Interviewer: The target is an HMA domain-containing protein from Lactobacillaceae: MSGENIMEKTYAVEGMKCQGCVDTVTEKISNVSGVTNASVSLENNNVTVSGDFEENELKSSLDDTHYNIK

The starting antibody Fv, numbered sequentially along its heavy (H:) and light (L:) chains, is: VH: QVQLTESGPGLVAPSQSLSITCTVSGFSLSSHNVHWVRQPPGKGLEWLVVIEQNGNTYYNSALKSRLSISKDNSKSQVFLKMNSLQTDDTAMYYCARIGKANYWGQGTTLTVSS VL: DIELTQSPATLSVTPGDSVSLSCRASQSDDLDIHWYQQKSHESPRLLIKYEDELVSGIPSRFSGSGSGTDFTLSINSVETEDFGMYFCQQLYGHPWTFGGGTKLEIK

Structure prediction before any mutation:
């Protein structure tokens, strides 16, 4: 935790139109291994992800949806 | 090339348990979700369960008490179990990736009969 | 659970007719709707994803539309190979659900 390679990155997210979309993206991203926080912004069409995670796993977490992480 | 292949027992007696295996190739189970869908003869499609890349599972609420799913990422296999089989569980069982990409196995038939 | 109601249950047409198949959802939200064709003894084949996106390799006579609770698969000038079953599927929330299907048959 403290002293690990904790990173925070912001990714554009395509396909979000409503609060229900935000809730779905938040849930999917938060369940990715190593993610400690996910903050989705509908207004900015992005998600800010904190933790020690693999980017490929973030992208794959949305495979079942029409949302895309850029 | 993505492929999914189902294998199961074919014929099972009522009240027994089903175990079907989905063997995948061309992708990693640690990166993609796998769904199970069944179709009784002459009837529609019924979604059963998903096992997600991270191991989370979501079940058809009507069948949840009888279903379980697990996987072995290193063997590229997903396992579906269903307890207390009845004749109306007779169906074609498919494993699939559904969503942005859509890949279906060819299915395996389960017949529940005495 | 989100229920999908497809209508009509059976649609009898002559090749060359244009048709529309209906899928109505029990609730409205950011629904994702896929449309499948299934012929006898085959796995479902995806035609339209996300309401209106035609899948690569599917003939352009197929199209999808709709929003809210009402979704439509349209076939412009039905061909003989189009007869079979058509299903809609929602991918928004678990459990995922399919409609009961529409049978497209020759008149």
């Amino acid at each position: 935790m403290s002293g690990e390679n904790i990173m925070e990155k912001t990714y554009a997210v395509e396909g979000m139109k409503c609060q229900g979309c935000v809730d779905t993206v938040t849930e999917k991203i938060s369940n990715v291994s190593g993610v400690t926080n996910a903050s989705v912004s509908l207004e900015n069409n992005n998600v800010t992800v904190s933790g020690d995670f693999e980017e490929n796993e973030l992208k794959s977490s949305l495979d079942d949806t029409h949302y895309n992480i850029k | 090339q993505v492929q999914l292949t189902e294998s199961g027992p074919g014929l099972v007696a009522p009240s027994q348990s089903l175990s079907i295996t989905c063997t995948v190739s061309g992708f990693s189970l640690s990166s993609h979700n796998v769904h199970w869908v069944r179709q009784p003869p002459g009837k529609g499609l019924e979604w059963l369960v998903v096992i997600e890349q991270n191991g989370n599972t979501y079940y058809n609420s009507a069948l949840k008490s009888r279903l379980s799913i697990s996987k072995d990422n290193s063997k590229s296999q997903v396992f579906l179990k269903m307890n207390s089989l009845q004749t109306d569980d007779t169906a074609m069982y498919y494993c699939a990736r559904i969503g942005k990409a859509n890949y279906w196995g060819q299915g395996t038939t389960l017949t529940v009969s005495s | 659970d989100i229920e999908l109601t497809q209508s009509p249950a059976t649609l009898s047409v002559t090749p060359g007719d244009s048709v529309s198949l209906s899928c109505r959802a029990s609730q409205s939200d950011d629904l994702d709707i896929h449309w499948y064709q299934q012929k006898s003894h085959e796995s479902p084949r995806l035609l339209i994803k996300y309401e209106d996106e035609l899948v690569s390799g599917i003939p352009s006579r197929f199209s999808g539309s709709g929003s809210g609770t009402d979704f439509t698969l349209s076939i412009n000038s039905v061909e003989t190979e189009d007869f079979g079953m058509y299903f809609c599927q929602q991918l928004y929330g678990h459990p995922w659900t399919f409609g009961g299907g529409t049978k497209l048959e020759i008149k």

Designer: Every structure and binding outcome here is predicted rather than measured.

Interviewer: The first round is L:p.Asp30Glu, in CDR-L1, where the aspartate only grazes the target's Cys21 and His66. What happens?

Designer: The mutation is predicted to be neutral. The longer glutamate reaches Cys18 (unprefixed residues are the target's), but this apparently adds little, and the starting design remains the current lead.

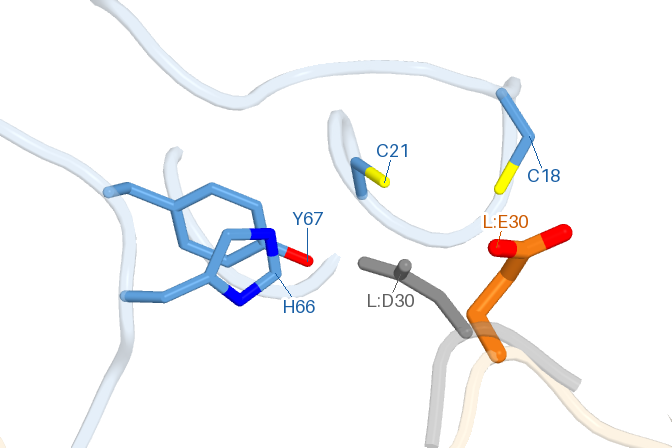
L:p.Asp30Glu near Cys18, Cys21, His66 and Tyr67, with the old side chain gray, the new one orange and the target's residues blue. Only one of the repeated predictions is pictured each time, with dashes for its possible hydrogen bonds; a bond that most other predictions lack is treated as absent in the text.

Interviewer: What about L:p.Tyr92Pro? This CDR-L3 tyrosine just brushes Gly20.

Designer: It outperforms in silico and becomes the current lead. Proline rests against Asp64 and Thr65, L:Leu91 meets Asp64, and L:Asp30 gains a hydrogen bond to Thr24. A compact, rigid residue may seat the loop better, outweighing the lost hydrogen bonds from H:Asn33 to Asp64 and H:Tyr58 to Glu27.

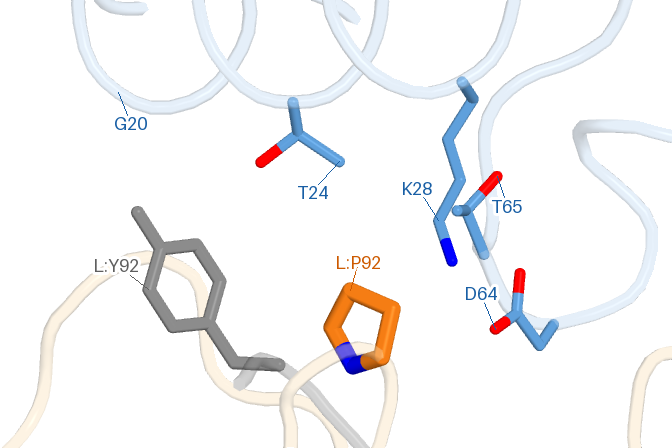
L:p.Tyr92Pro with Gly20, Thr24, Lys28, Asp64 and Thr65.

Interviewer: Next come H:p.Lys100Thr, L:p.Asp30His and L:p.Asp32Gln together. The CDR-H3 lysine hydrogen-bonds to the backbone of Leu62, Asp63, Thr65 and Tyr67. L:Asp30 touches Gly20 and bonds to Thr24 and Tyr67, while L:Asp32 bonds to His66.

Designer: This is a far poorer predicted binder, with no reliable placement on the target. Three hydrogen-bonding residues change at once, so the blame cannot be assigned.

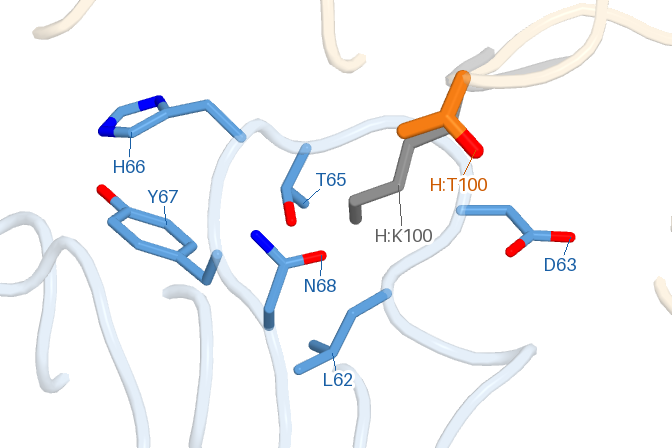
H:p.Lys100Thr, laid onto the earlier design's pose, with Leu62, Asp63 and Thr65 through Asn68.

Interviewer: And H:p.Lys100Leu alone, replacing that same backbone-binding lysine?

Designer: It is predicted to be strongly deleterious, and again no trustworthy complex emerges. Lysine's ammonium group can donate hydrogen bonds to several backbone carbonyls at once. Neither leucine nor threonine can reproduce that, which suggests the lysine anchors the interface.

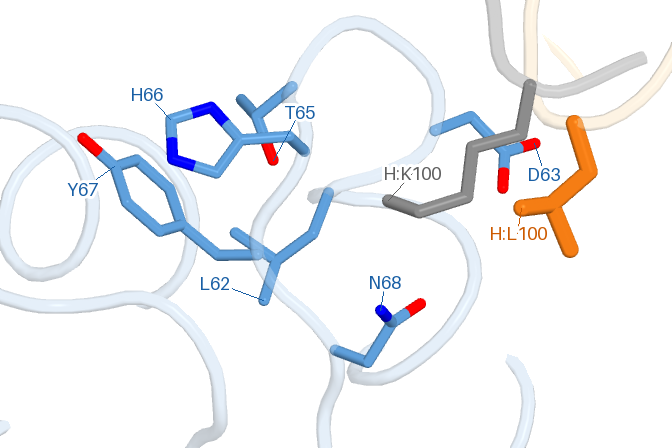
H:p.Lys100Leu, laid onto the earlier design's pose, with Leu62, Asp63 and Thr65 through Asn68.

Interviewer: How does the combination of H:p.Ser31Asn, H:p.Glu52Trp and L:p.Asp30Tyr fare? The CDR-H1 serine bonds to Ser60 through its backbone, the CDR-H2 glutamate skims Lys28, and the aspartate bonds to Thr24 and Tyr67.

Designer: It underperforms in silico. H:Asn31 keeps the backbone bond, tryptophan lies against Glu27, Lys28 and Asn31, and tyrosine covers Cys18, Gly20 and Cys21. However, the aspartate's bonds disappear, as does one from H:Gln53 to Ser60. The bulky rings may shift the fit, though no mutation is isolated.

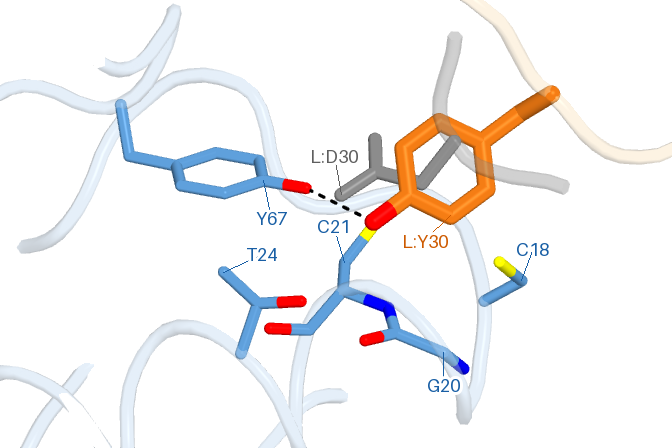
L:p.Asp30Tyr, with the old binder laid onto the new pose, beside Cys18, Gly20, Cys21, Thr24 and Tyr67.

Interviewer: In CDR-H2, H:Asn54 sits against the target's Asn31 and bonds to its backbone. What does H:p.Asn54Phe do?

Designer: Predicted binding is about the same, so the current lead stays. The ring contacts Val32, Ser33 and Glu57, and H:Tyr58 regains its bond to Glu27, but bonds to Asn31, Glu57 and Ser60 go. The gains and losses seem to cancel.

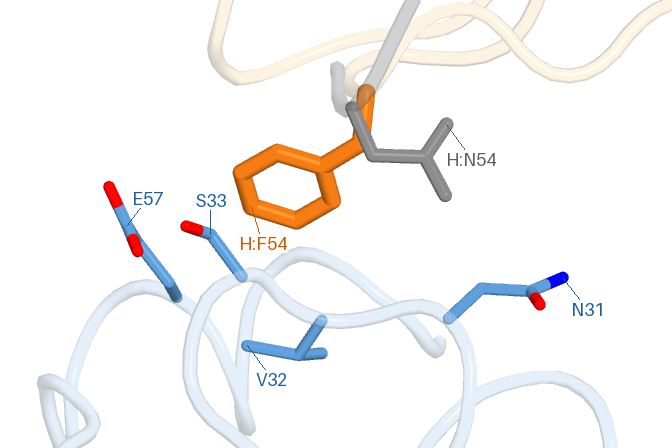
H:p.Asn54Phe with the target's Asn31, Val32, Ser33 and Glu57.

Interviewer: Then L:p.Tyr50Trp, in CDR-L2. The tyrosine lies on Thr65 and His66 and bonds to the backbone of Asp63 and Thr65.

Designer: This variant is expected to be a stronger binder and takes over as the current lead. Tryptophan gives up those bonds but spans Asp64, Thr65 and His66, while L:Trp96 gains a bond to Asp64. The broader ring probably covers this loop better.

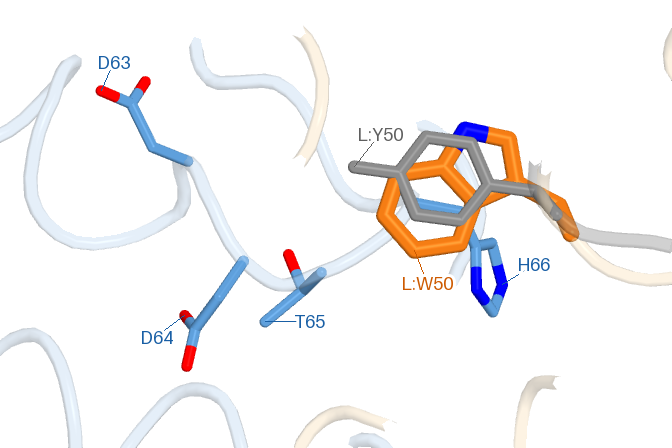
L:p.Tyr50Trp with Asp63, Asp64, Thr65 and His66.

Interviewer: L:Pro92 now contacts Thr24, Asp64 and Thr65. What follows from L:p.Pro92Glu?

Designer: A poorer predicted binder. Glutamate hardly reaches Thr24, L:Asp30 loses both hydrogen bonds, and L:Trp50 leaves Asp64. New bonds from H:Asn33 and H:His35 to Asp64 do not compensate. Like the original tyrosine, glutamate may lack the compact shape that seats the light chain.

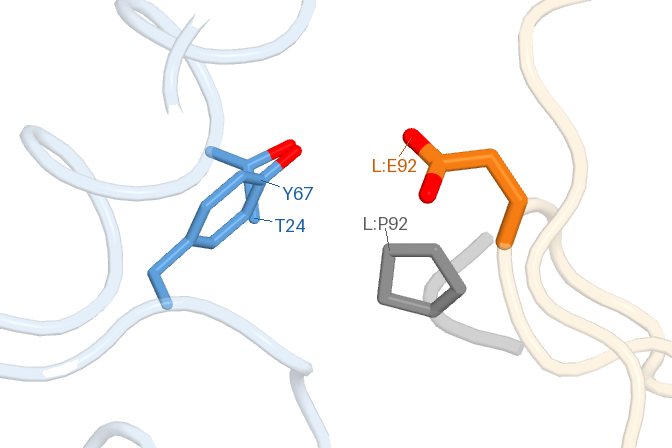
L:p.Pro92Glu, with the old binder laid onto the new pose, near Thr24 and Tyr67.

Interviewer: Suppose H:p.Ile98Val is paired with L:p.Asp30Glu. The CDR-H3 isoleucine grazes Asp64, and the aspartate still bonds to Thr24 and Tyr67.

Designer: The pair is predicted to be deleterious. Valine still grazes Asp64, glutamate only brushes Cys18 and Cys21, and packing on Asp63 and Asp64 thins. Glutamate was neutral earlier, but before the aspartate had these bonds, so either mutation could be responsible.

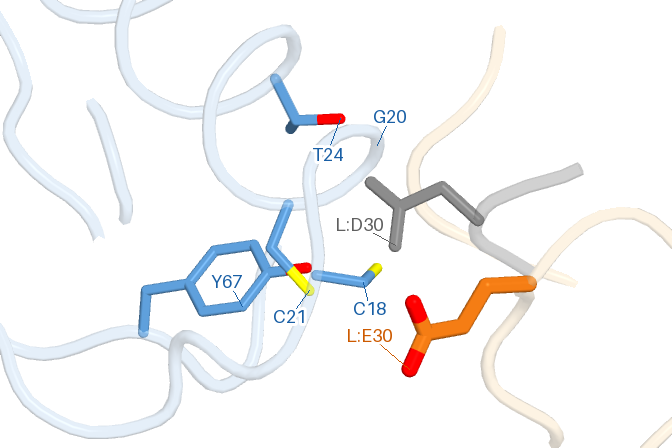
L:p.Asp30Glu with Cys18, Gly20, Cys21, Thr24 and Tyr67.

Interviewer: What of H:p.Ser31Asp with L:p.Trp50Tyr? The serine has its backbone bond to Ser60, and the tryptophan covers Asp64 through His66.

Designer: They underperform badly in silico. The backbone bond survives and tyrosine bonds to Thr65 again, but the ring no longer covers Asp64. The bonds from H:Gln53 to Ser60 and L:Trp96 to Asp64 also vanish. Undoing the tryptophan probably explains part of this, and an extra negative charge near an acidic surface may add to it.

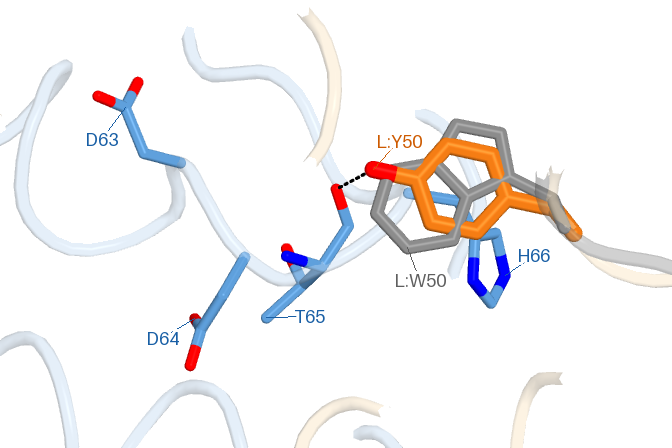
L:p.Trp50Tyr with Asp63, Asp64, Thr65 and His66.

Interviewer: H:Ile98 makes only glancing contact with Asp64. How does H:p.Ile98Lys do?

Designer: It is expected to be a much weaker binder, with no dependable docking. A positive charge near Asp64 sounds attractive, but this position may need a hydrophobic side chain to support CDR-H3. Its target contacts alone do not explain the drop.

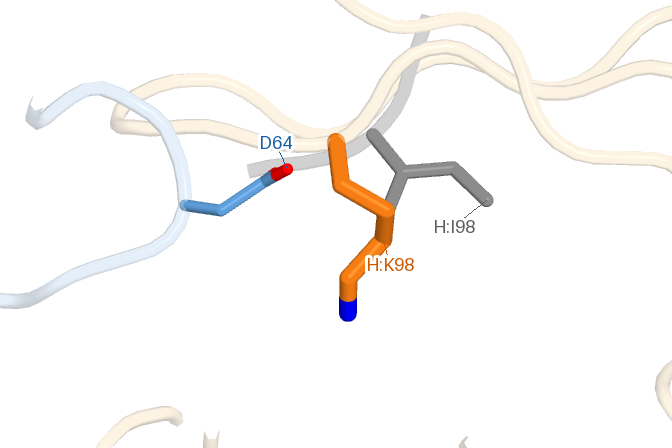
H:p.Ile98Lys with Asp64.

Interviewer: Now take H:p.Ser30Phe, H:p.His32Arg and L:p.Leu91Phe. The serine skims Glu57, the histidine bonds to Asp63, and the leucine rests on Asp64.

Designer: The trio is predicted to be beneficial, giving a new current lead. H:Phe30 only skims Glu57, H:Arg32 brushes Ser60 and Asp63, and L:Phe91 stays on Asp64, while L:Trp96 loses its bond there. These contacts do not account for the gain. Arginine may suit the acidic surroundings, but no single mutation can take credit.

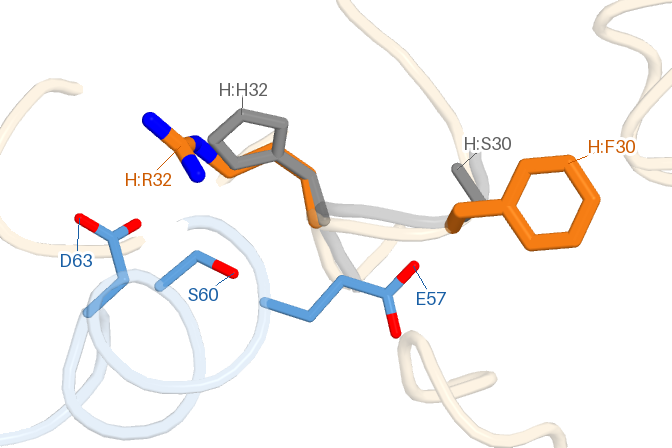
H:p.His32Arg and H:p.Ser30Phe with Glu57, Ser60 and Asp63.

Interviewer: Another round combines H:p.Phe30Ser, H:p.Gln53Asn and L:p.Trp50Tyr. The phenylalanine grazes Glu57, the CDR-H2 glutamine bonds to Ser60 and the Glu57 backbone, and the tryptophan spans Asp64 through His66.

Designer: Predicted binding is much weaker. Serine makes no lasting contact, asparagine loses both bonds, seemingly for lack of reach, and tyrosine bonds to Thr65 but uncovers Asp64. The result fits the earlier preference for tryptophan, although all three could contribute.

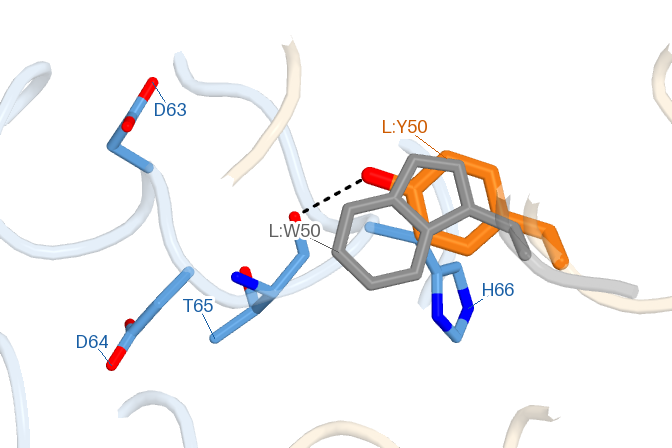
L:p.Trp50Tyr beside Asp63 through His66.

Interviewer: And H:p.Ser31Thr with L:p.Phe91Leu? The serine offers its backbone bond to Ser60, and the phenylalanine sits on Asp64.

Designer: This pair outperforms in silico and is carried forward. Threonine keeps the bond and adds packing against Asn56 and Glu57, plausibly through its extra methyl group. The restored leucine still meets Asp64, while L:Pro92 gains contacts with Asp64 and Thr65 and a backbone bond to Lys28. Either change could drive the improvement.

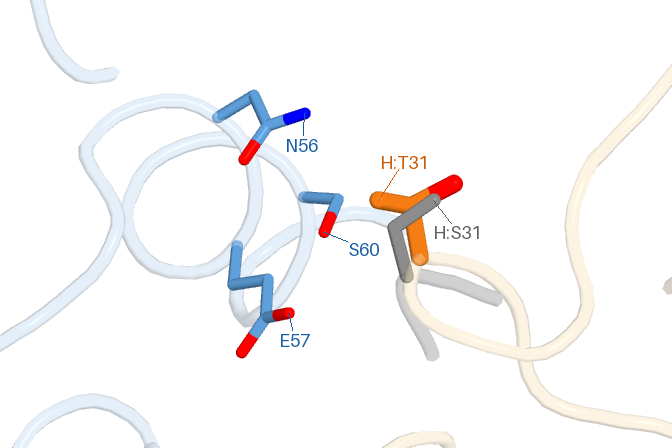
H:p.Ser31Thr with Asn56, Glu57 and Ser60.

Interviewer: L:Leu31, in CDR-L1, has no persistent contact with the target. What is the effect of L:p.Leu31Ile?

Designer: It comes out neutral in the predictions and is not kept. Isoleucine makes no lasting contact either, so the target probably sees little difference.

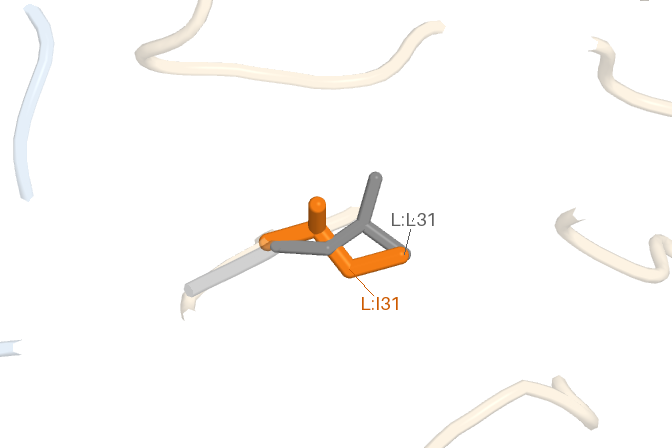
L:p.Leu31Ile, with no target residue close enough to draw.

Interviewer: How about H:p.Asn56Thr plus H:p.Ile98Val? The CDR-H2 asparagine brushes the target's Asn31, and the isoleucine grazes Asp63 and Asp64.

Designer: Together they make a poorer predicted binder. Threonine loses touch with the target, and valine grazes only Asp64. H:Arg32 gains a salt bridge to Asp63 and H:Asn33 a bond to Asp64, but H:Thr31, L:Trp50 and L:Leu91 all lose packing, which may matter more.

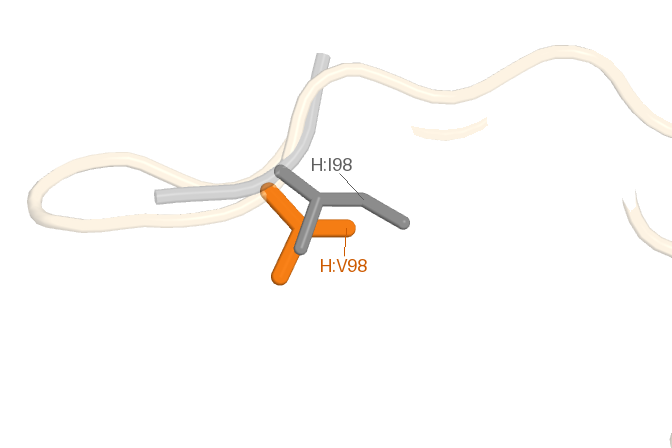
H:p.Ile98Val, with no target residue near enough to show.

Interviewer: L:Asp30 touches Gly20 and bonds to Thr24 and Tyr67. What happens with L:p.Asp30Gln?

Designer: It is predicted to be neutral, leaving the current lead in place. Glutamine keeps the Gly20 contact without either hydrogen bond, so those bonds and the negative charge appear dispensable here.

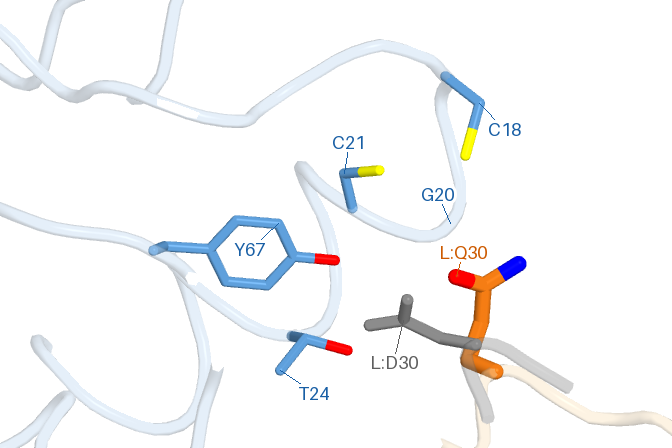
L:p.Asp30Gln with Cys18, Gly20, Cys21, Thr24 and Tyr67.

Interviewer: And H:p.Ile98Val by itself, where isoleucine lightly touches Asp63 and Asp64?

Designer: It underperforms in silico. Valine grazes only Asp64, H:Lys100 loses its packing on Asp63, and L:Pro92 loses its bond to Lys28. Isoleucine's extra carbon may help position the neighboring loops, and valine could therefore explain the setbacks in both earlier pairs that contained it.

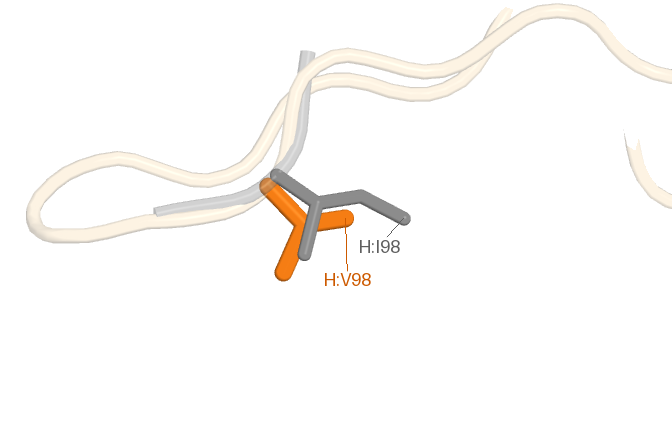
H:p.Ile98Val, with no target residue within drawing distance.

Interviewer: Which design is best overall?

Designer: The lead from the H:p.Ser31Thr round. Relative to the start, it carries H:p.Ser30Phe, H:p.Ser31Thr, H:p.His32Arg, L:p.Tyr50Trp and L:p.Tyr92Pro. It is a far better predicted binder, with a confidently modelled interface.

Its sequence is: VH: QVQLTESGPGLVAPSQSLSITCTVSGFSLFTRNVHWVRQPPGKGLEWLVVIEQNGNTYYNSALKSRLSISKDNSKSQVFLKMNSLQTDDTAMYYCARIGKANYWGQGTTLTVSS VL: DIELTQSPATLSVTPGDSVSLSCRASQSDDLDIHWYQQKSHESPRLLIKWEDELVSGIPSRFSGSGSGTDFTLSINSVETEDFGMYFCQQLPGHPWTFGGGTKLEIK

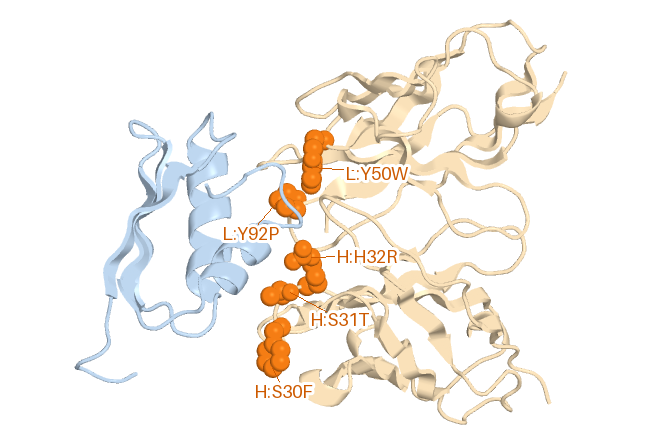
The whole final complex, with the target pale blue, the binder pale orange and side chains that differ from the start as orange spheres.

Interviewer: So what does this target want from a binder?

Designer: The predictions favor a close fit around Leu62 through Tyr67. H:Lys100 supplies a long, positively charged donor for the backbone there, with H:Ile98 as its likely hydrophobic support. A broad tryptophan at L:50 and a compact proline at L:92 cover Asp64 and Thr65, while L:Leu91 rests on Asp64 and L:Asp32 bonds to His66.

Along Asn56 through Ser61, the favored design has a small threonine at H:31 and a glutamine at H:53 long enough to reach both Glu57 and Ser60, though neither is tested alone. L:30, L:31 and H:54 tolerate some substitution without predicted gain.

The predictions argue against removing the anchoring lysine, shrinking or charging H:98, returning L:50 to tyrosine, or putting glutamate at L:92. Added bulk or hydrogen bonds elsewhere are not expected to make up for disturbing the fit around Asp64.